Interviewer: The binder covers a mostly helical surface of a Treponema DUF4406 domain-containing protein, where hydrophobic side chains lie among charged ones.

The target is: MKQLYLCGAVTKNPNYKQDFENARKRLIEADYGVISPVIFCKEDWDWNKCMRKGLEIIARNENLSIALIESEHESKGRDLELSIAKALGLEIKTVDEWVEETK

The starting nanobody is: QLQLVESGGGLVQPGGSLRLSCEASGSLSSDAILAWYRQAPGKQRELVAWILSSGISGYADSVKGRFTISRDNAKNTVYLQMNSLRPEDTAIYYCAAMQYVDDDFEEHWGKGTPVTVSS

A model of the two together, with the target as the first chain:
């Protein structure tokens, strides 16, 4: 089962929890494993701790791929996650592209 | 306000080594994610190496095993040791410090230090 890390706009996106949950459900239905910051970040964590945990997961998991949640919102945190994923040679596709691949 | 100043760049032959330094003027937060990026002429800026506040570090595949990032909090300095340099490592190298302040992801960039690897 391919493991996908969800990347998307968070702090400037007022709907981020719903966007990430919707993407997760679509990807799970398409038989992917999903790692979502909305799930692993504890409520008492600040954004720096969430970012560090996410980057640790991306940097340590050589079999991980990236599912990008497209958004009109700018997100420098997402951009850093994508830069690290690109530097590591991880496969990056949008949520729609991953779902379409299983059809 | 945090300012970052890179140094240590220059001209070096293939197979040579350089050590880049990035000195912070001001307070460098222990929460900051520190990174080196590079930009070759006509190309997009790319991430080279990063070091997290936890001490975990990582590298782009293109430099893994040749480059080492480290930080010295007492000197407010981050380093990039570059060994076994190749012509494709030629670029302007930028130091970056990144962190959230509240819900704003702040980026602080140095002005860059040029590195040329050529015979």
């Amino acid at each position: 089962m391919k493991q996908l890390y969800l990347c998307g706009a968070v702090t400037k996106n007022p709907n981020y929890k719903q966007d990430f949950e919707n993407a997760r459900k679509r990807l799970i239905e398409a038989d992917y494993g999903v790692i979502s910051p909305v799930i692993f970040c504890k409520e008492d964590w600040d954004w720096n701790k969430c970012m560090r945990k996410g980057l640790e997961i991306i940097a340590r998991n050589e079999n991980l791929s990236i599912a990008l949640i497209e958004s009109e919102h700018e997100s420098k945190g997402r951009d850093l996650e994508l830069s690290i994923a690109k530097a590591l040679g991880l496969e990056i596709k949008t949520v729609d592209e991953w779902v379409e691949e299983t059809k | 306000q945090l300012q970052l100043v890179e140094s240590g760049g220059g001209l070096v032959q293939p197979g040579g080594s350089l050590r880049l330094s990035c000195e912070a003027s001001g307070s460098l937060s222990s929460d900051a994610i520190l990174a080196w990026y590079r930009q070759a002429p006509g190309k997009q800026r790319e991430l080279v190496a990063w070091i997290l506040s936890s001490g975990i570090s990582g590298y782009a595949d293109s430099v893994k095993g040749r480059f080492t990032i480290s930080r010295d909090n007492a000197k407010n300095t981050v380093y990039l040791q570059m060994n076994s340099l190749r012509p494709e490592d030629t670029a302007i190298y930028y130091c970056a410090a990144m962190q959230y302040v509240d819900d704003d992801f702040e980026e602080h960039w140095g002005k860059g230090t040029p590195v040329t690897v050529s015979s």

How do they meet?

Designer: Numbering each chain sequentially, without an antibody scheme, binder CDR1 meets target N48, R52, L55 and L80. CDR2 and the framework cover target I84, A87 and L88, while CDR3 reaches T11, K12, W47 and K76. Every structure and shift in binding here is computed, with no confirmation by measurement.

Interviewer: The first trial changes CDR2, where S54 grazes target E56 and I56 rests against E56 and R60. Would S54→R with I56→V be a step backward?

Designer: No, a predicted step forward, and this becomes the reference, the design that subsequent changes build on. Neither new residue holds a steady contact, though binder W50 gains target A87. The contacts leave the improvement largely unexplained.

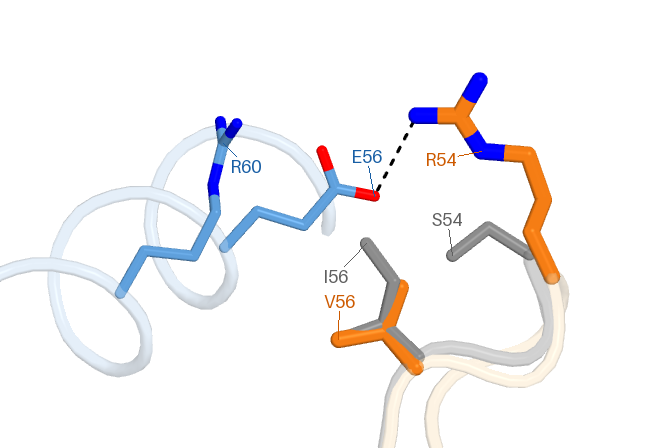
S54→R and I56→V near target E56 and R60, with old side chains gray, new ones orange and target residues blue. Throughout, dashed lines are the polar contacts of just the one model drawn; only those that persist from model to model count as bonds in the text.

Interviewer: Binder L52 in CDR2 touches target L55 and E56. Y100 in CDR3 contacts target T11, W47, N48 and M51, with a backbone hydrogen bond to N48. Consider L52→N with Y100→W. Does it raise, lower or preserve predicted binding?

Designer: Lowers it sharply, in the prediction, leaving no reliable placement. Asparagine may be too polar beside target L55, or tryptophan too bulky.

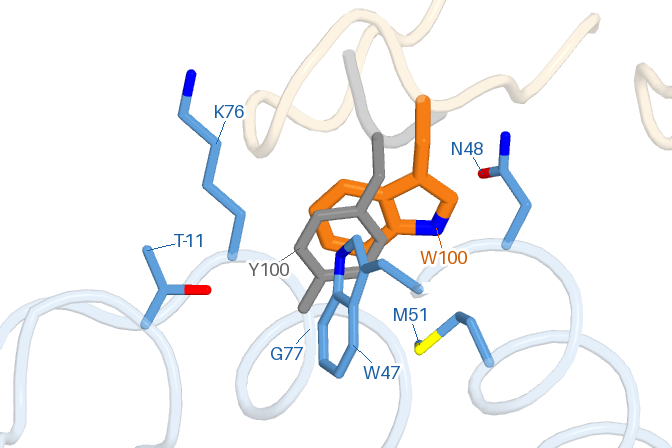
Y100→W among target T11, W47, N48 and M51.

Interviewer: D31 in CDR1 touches target N48 and forms a salt bridge with R52, near the like-charged D46. Would one anticipate a drop in predicted binding from D31→S with L52→Y?

Designer: Yes, a large drop is predicted. The new contacts are uncertain, but serine gives up the charge pairing and tyrosine may crowd the helix.

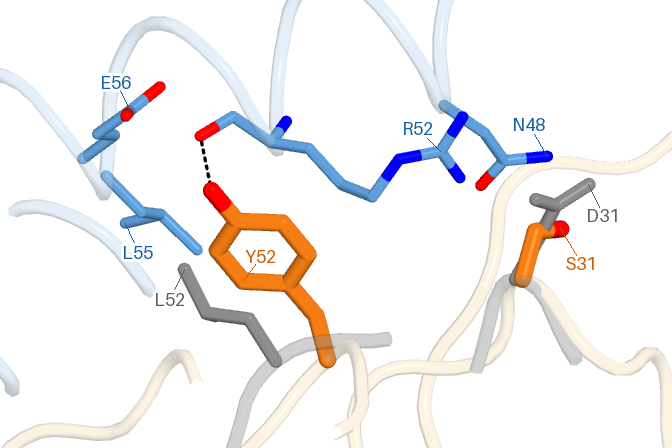
D31→S and L52→Y beside target N48, R52, L55 and E56.

Interviewer: D103 in CDR3 makes a backbone hydrogen bond to target T11. Would D103→G with L52→F set the binder back?

Designer: Yes, predicted binding worsens greatly, and no convincing complex emerges. Glycine might loosen the loop, while phenylalanine may fit leucine's space poorly.

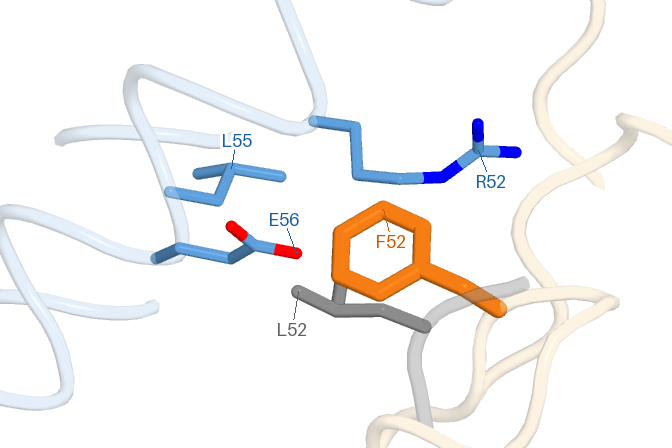
L52→F beside target R52, L55 and E56.

Interviewer: I33 in CDR1 lies against target L55 and L80. What does I33→P with Y100→N do to binding?

Designer: It is predicted to fall steeply, with the binder's position unresolved. Proline could distort CDR1, and asparagine lacks tyrosine's broad packing face.

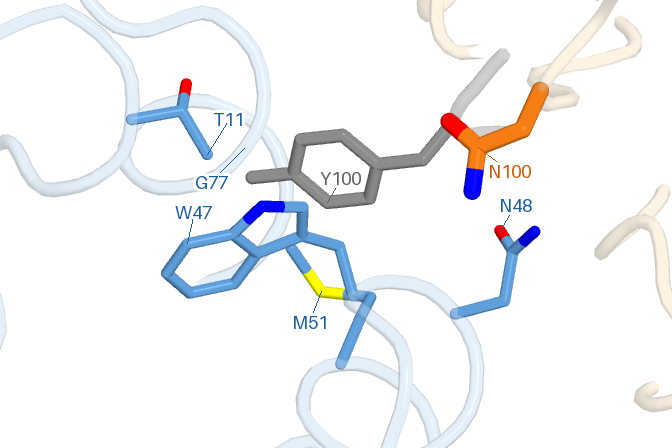
Y100→N overlaid on the reference pose, near target T11, W47, N48 and M51.

Interviewer: W50 in CDR2 covers target I84, A87 and L88. Is W50→I with L52→D predicted to bind less well than the reference?

Designer: Yes, predicted binding is much weaker. No dependable arrangement appears; plausibly isoleucine covers too little, and aspartate is repelled by target E56.

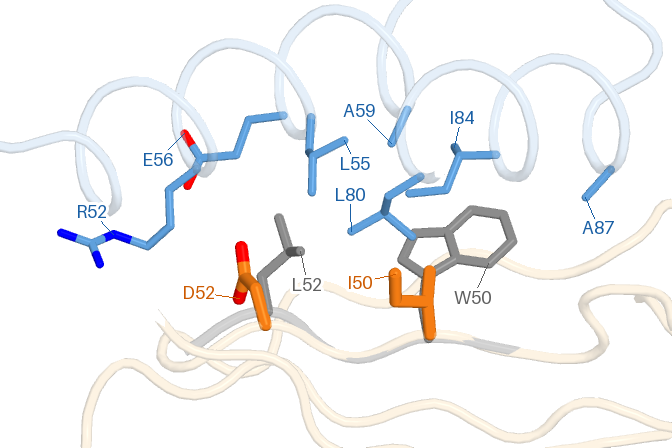
W50→I and L52→D overlaid on the reference pose, near target L55, E56, I84 and A87.

Interviewer: F105 in CDR3 nestles against target M51, K76, G77 and L80. Would F105→Y with D103→G be a step backward?

Designer: Yes, a large predicted one, with no trustworthy geometry. The added hydroxyl may suit this patch poorly, or glycine may make the loop too flexible.

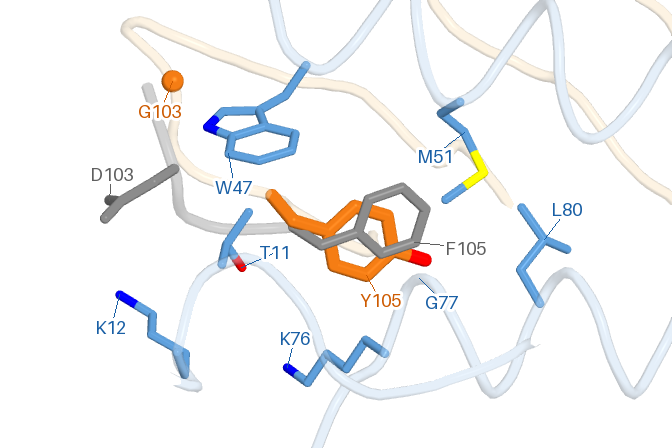
F105→Y and D103→G overlaid on the reference pose, near target T11, M51, K76 and L80.

Interviewer: Consider D31→N with F105→R, changing the salt bridge and that same ring. Does modelled binding rise, fall or hold?

Designer: Computed binding falls far, and the contacts cannot be read. Asparagine removes the charge facing target R52, while arginine probably brings a like charge near target K76.

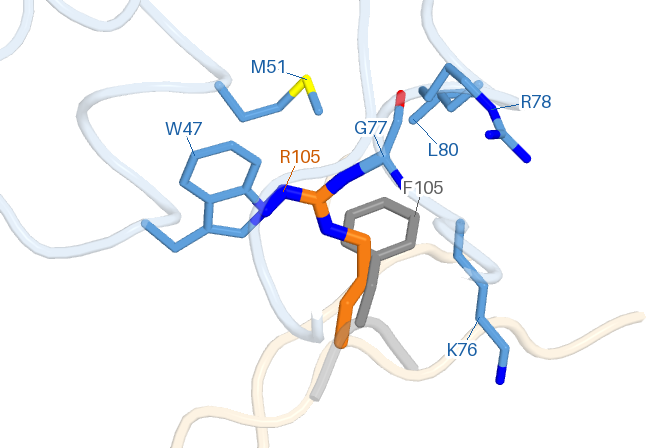
F105→R among target M51, K76, R78 and L80.

Interviewer: S53 in CDR2 hydrogen-bonds to target R52. Would S53→I with F105→M be expected to bind less well?

Designer: Yes, predicted binding is weaker. I53 touches target R52 without the hydrogen bond, and M105 keeps target M51 and K76 but loses G77 and L80. Either loss could matter.

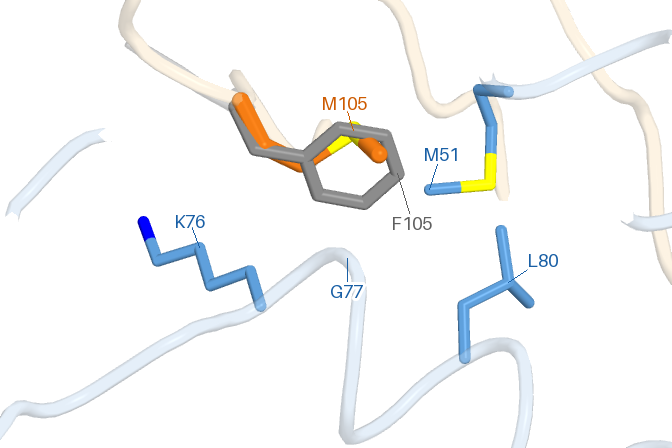
F105→M beside target M51, K76, G77 and L80.

Interviewer: Back to the leucine on target L55 and the tyrosine on target W47. Would L52→F with Y100→F lose ground?

Designer: Yes, modelled binding worsens. F52 keeps only target L55. F100 gains target R52 but loses T11, W47 and the hydrogen bond to N48. CDR1 also loses packing, suggesting that the loops settle differently.

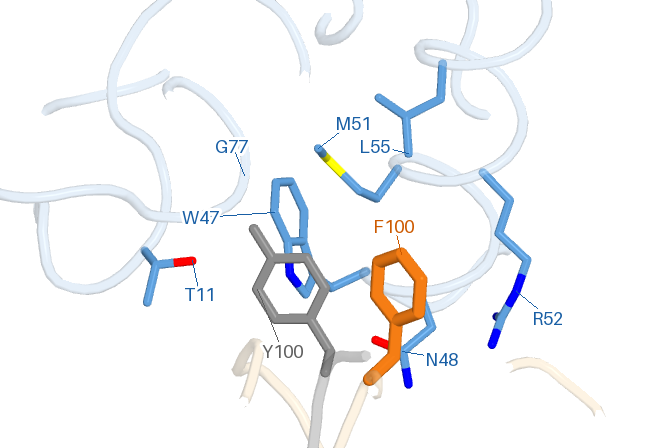
Y100→F among target T11, W47, N48, M51 and R52.

Interviewer: D102 in CDR3 only brushes target W47. Consider D102→R with W50→N. Which way does binding go?

Designer: Far down, by prediction, without a settled binding mode. A small polar asparagine probably cannot replace tryptophan over target I84 and L88, though arginine may contribute.

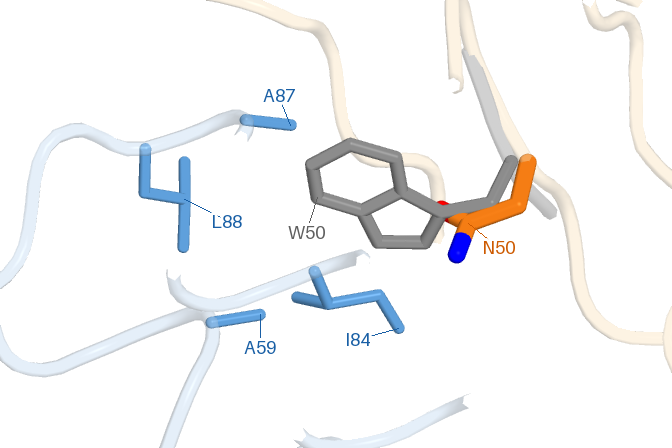
W50→N overlaid on the reference pose, near target I84, A87 and L88.

Interviewer: Y100→T with F105→D replaces both CDR3 rings touching target M51. Would one anticipate a loss in computed binding?

Designer: Yes, a heavy loss is predicted. The binder cannot be placed reliably, perhaps because short polar groups leave the hydrophobic surface uncovered.

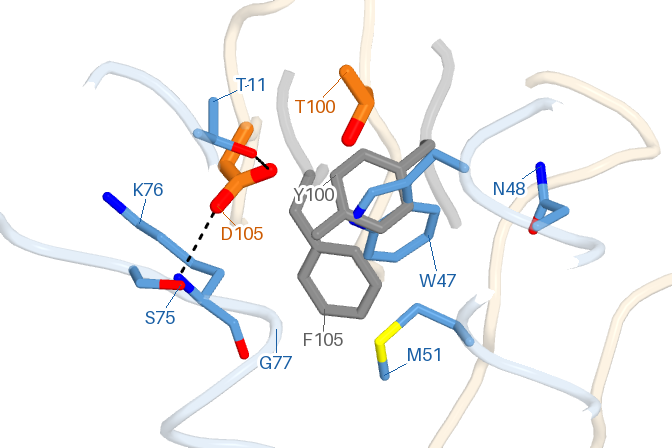
Y100→T and F105→D near target W47, N48, M51 and K76.

Interviewer: E107 in CDR3 leans on target K76. Would E107→F with F105→Y be a setback?

Designer: Yes, predicted binding declines. F107 reaches target K76 and L80, and binder D104 gains contacts, but Y105 retains only target M51 and CDR1 loses packing. The additions apparently fail to compensate.

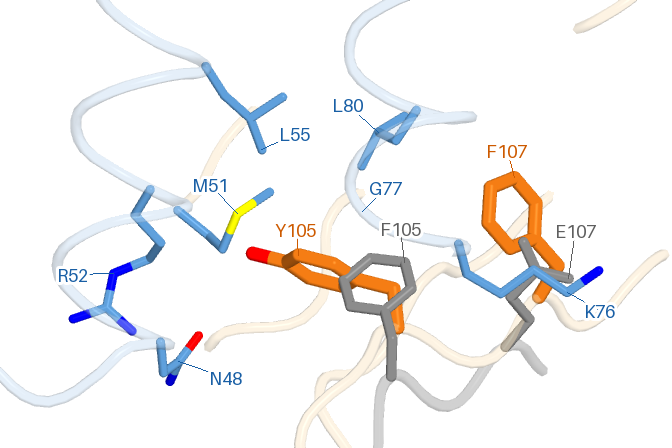
F105→Y and E107→F near target M51, K76, G77 and L80.

Interviewer: Consider D31→E, opposite target R52, with W50→V, opposite target I84. Is predicted binding raised, lowered or preserved?

Designer: Greatly lowered, as computed, with no clear docking position. Glutamate keeps the charge but may overreach, and valine is likely too small to replace tryptophan.

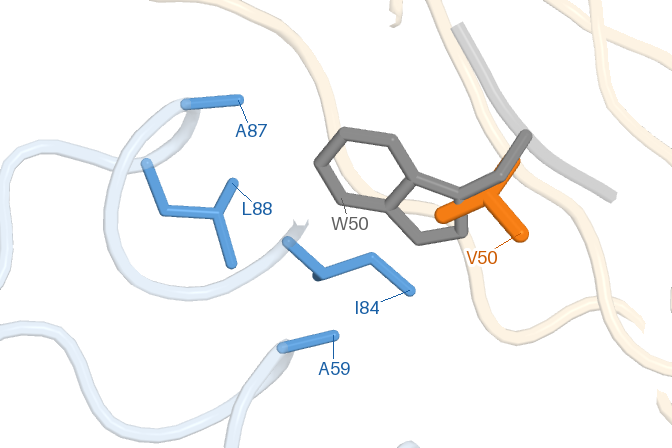
W50→V beside target A59, I84, A87 and L88.

Interviewer: W50→Y with S53→Q alters that tryptophan and the serine bonded to target R52. Is this variant predicted to bind less well than the reference?

Designer: Yes, modelled binding weakens. Y50 keeps target I84 and hydrogen-bonds to the backbone of L55, but loses A87 and L88. Q53 has no lasting contact. New packing by binder L52 and V56 seems insufficient to offset this.

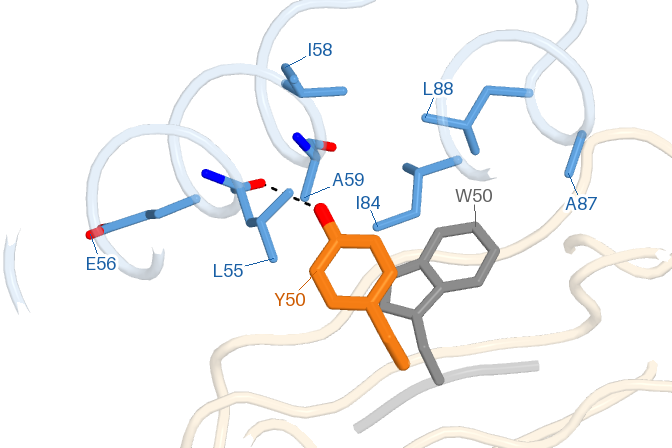
W50→Y among target L55, I84, A87 and L88.

Interviewer: F105→L with E107→D shortens two side chains resting on target K76. Is that a step backward?

Designer: Yes, predicted binding drops heavily, and the interface is undefined. Keeping hydrophobicity and charge may not suffice without the original shape and reach.

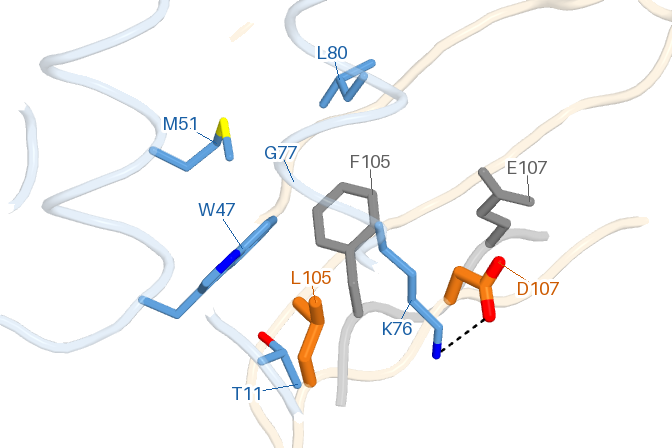
F105→L and E107→D near target M51, K76, G77 and L80.

Interviewer: Y59 in CDR2 skims target A87 and L88. Consider Y59→L with D103→S, at the backbone bond to target T11. Does computed binding rise, fall or hold?

Designer: Predicted binding rises, and both changes join the reference. L59 grazes target L88, and S103 only brushes target T11, K12 and W47. Elsewhere, binder S53 gains a hydrogen bond to target E56, which binder V56 now touches too. The benefit may be indirect, and neither change can be credited alone.

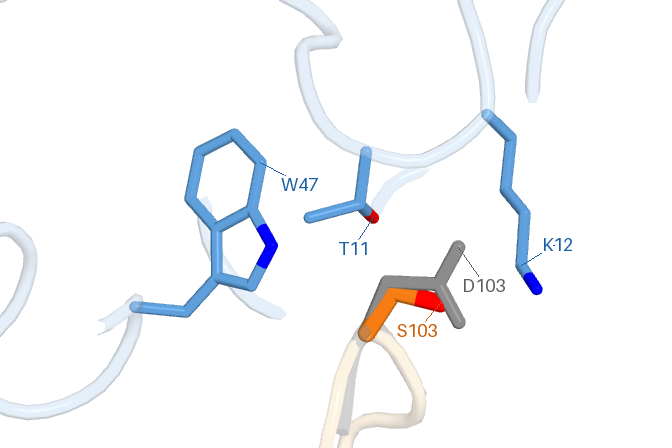
D103→S near target T11, K12 and W47.

Interviewer: D104 in CDR3 forms a salt bridge with target K12. Would one anticipate a drop in predicted binding from D104→E with D102→I, at the edge of target W47?

Designer: Yes, a steep drop is predicted, with no credible fit. The longer acid may misalign the bridge, or isoleucine may disturb the loop.

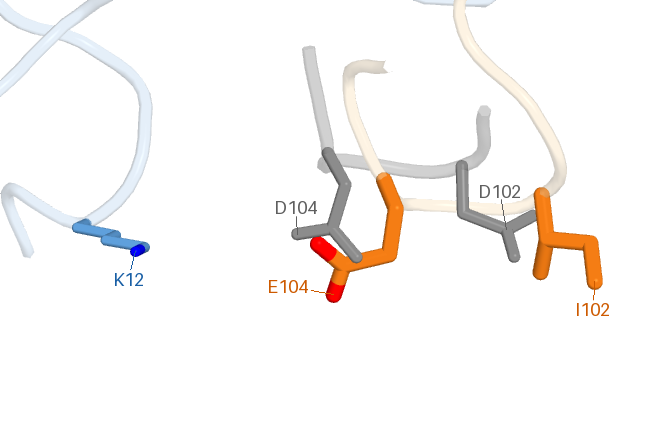
D104→E and D102→I near target K12.

Interviewer: Which design comes out best overall?

Designer: The one carrying S54→R, I56→V, Y59→L and D103→S. It is predicted to bind far better than the start, with moderate confidence in its interface.

Its sequence is: QLQLVESGGGLVQPGGSLRLSCEASGSLSSDAILAWYRQAPGKQRELVAWILSRGVSGLADSVKGRFTISRDNAKNTVYLQMNSLRPEDTAIYYCAAMQYVDSDFEEHWGKGTPVTVSS

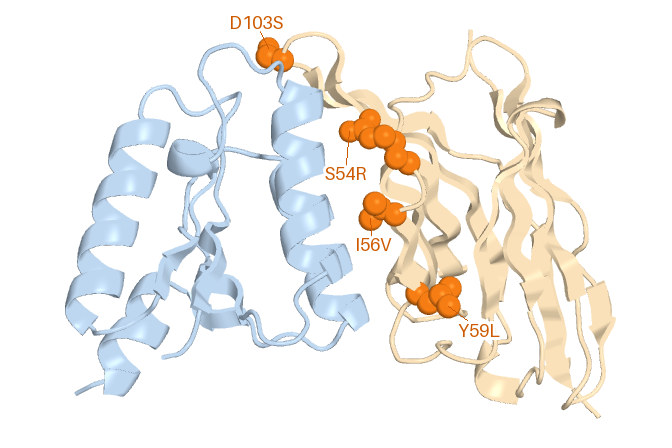
The whole final complex, with the target pale blue, the binder pale orange and changed side chains as orange spheres.

Interviewer: What does this target want from a binder?

Designer: The predictions favor keeping the aromatic core: binder W50 over target I84, A87 and L88, binder Y100 against target W47, N48 and M51, and binder F105 by target K76 and G77. Hydrophobic binder residues I33, L47, L52 and M98 complete the packing. Around them, the favored designs keep aspartates at binder 31 and 104, facing target R52 and K12, and a small hydrogen-bonding serine at binder 53.

They disfavor variants that replace binder W50, L52, Y100 or F105, even with similar side chains, although paired changes leave each position's share uncertain. The predicted gains come from changing the periphery while leaving that core intact.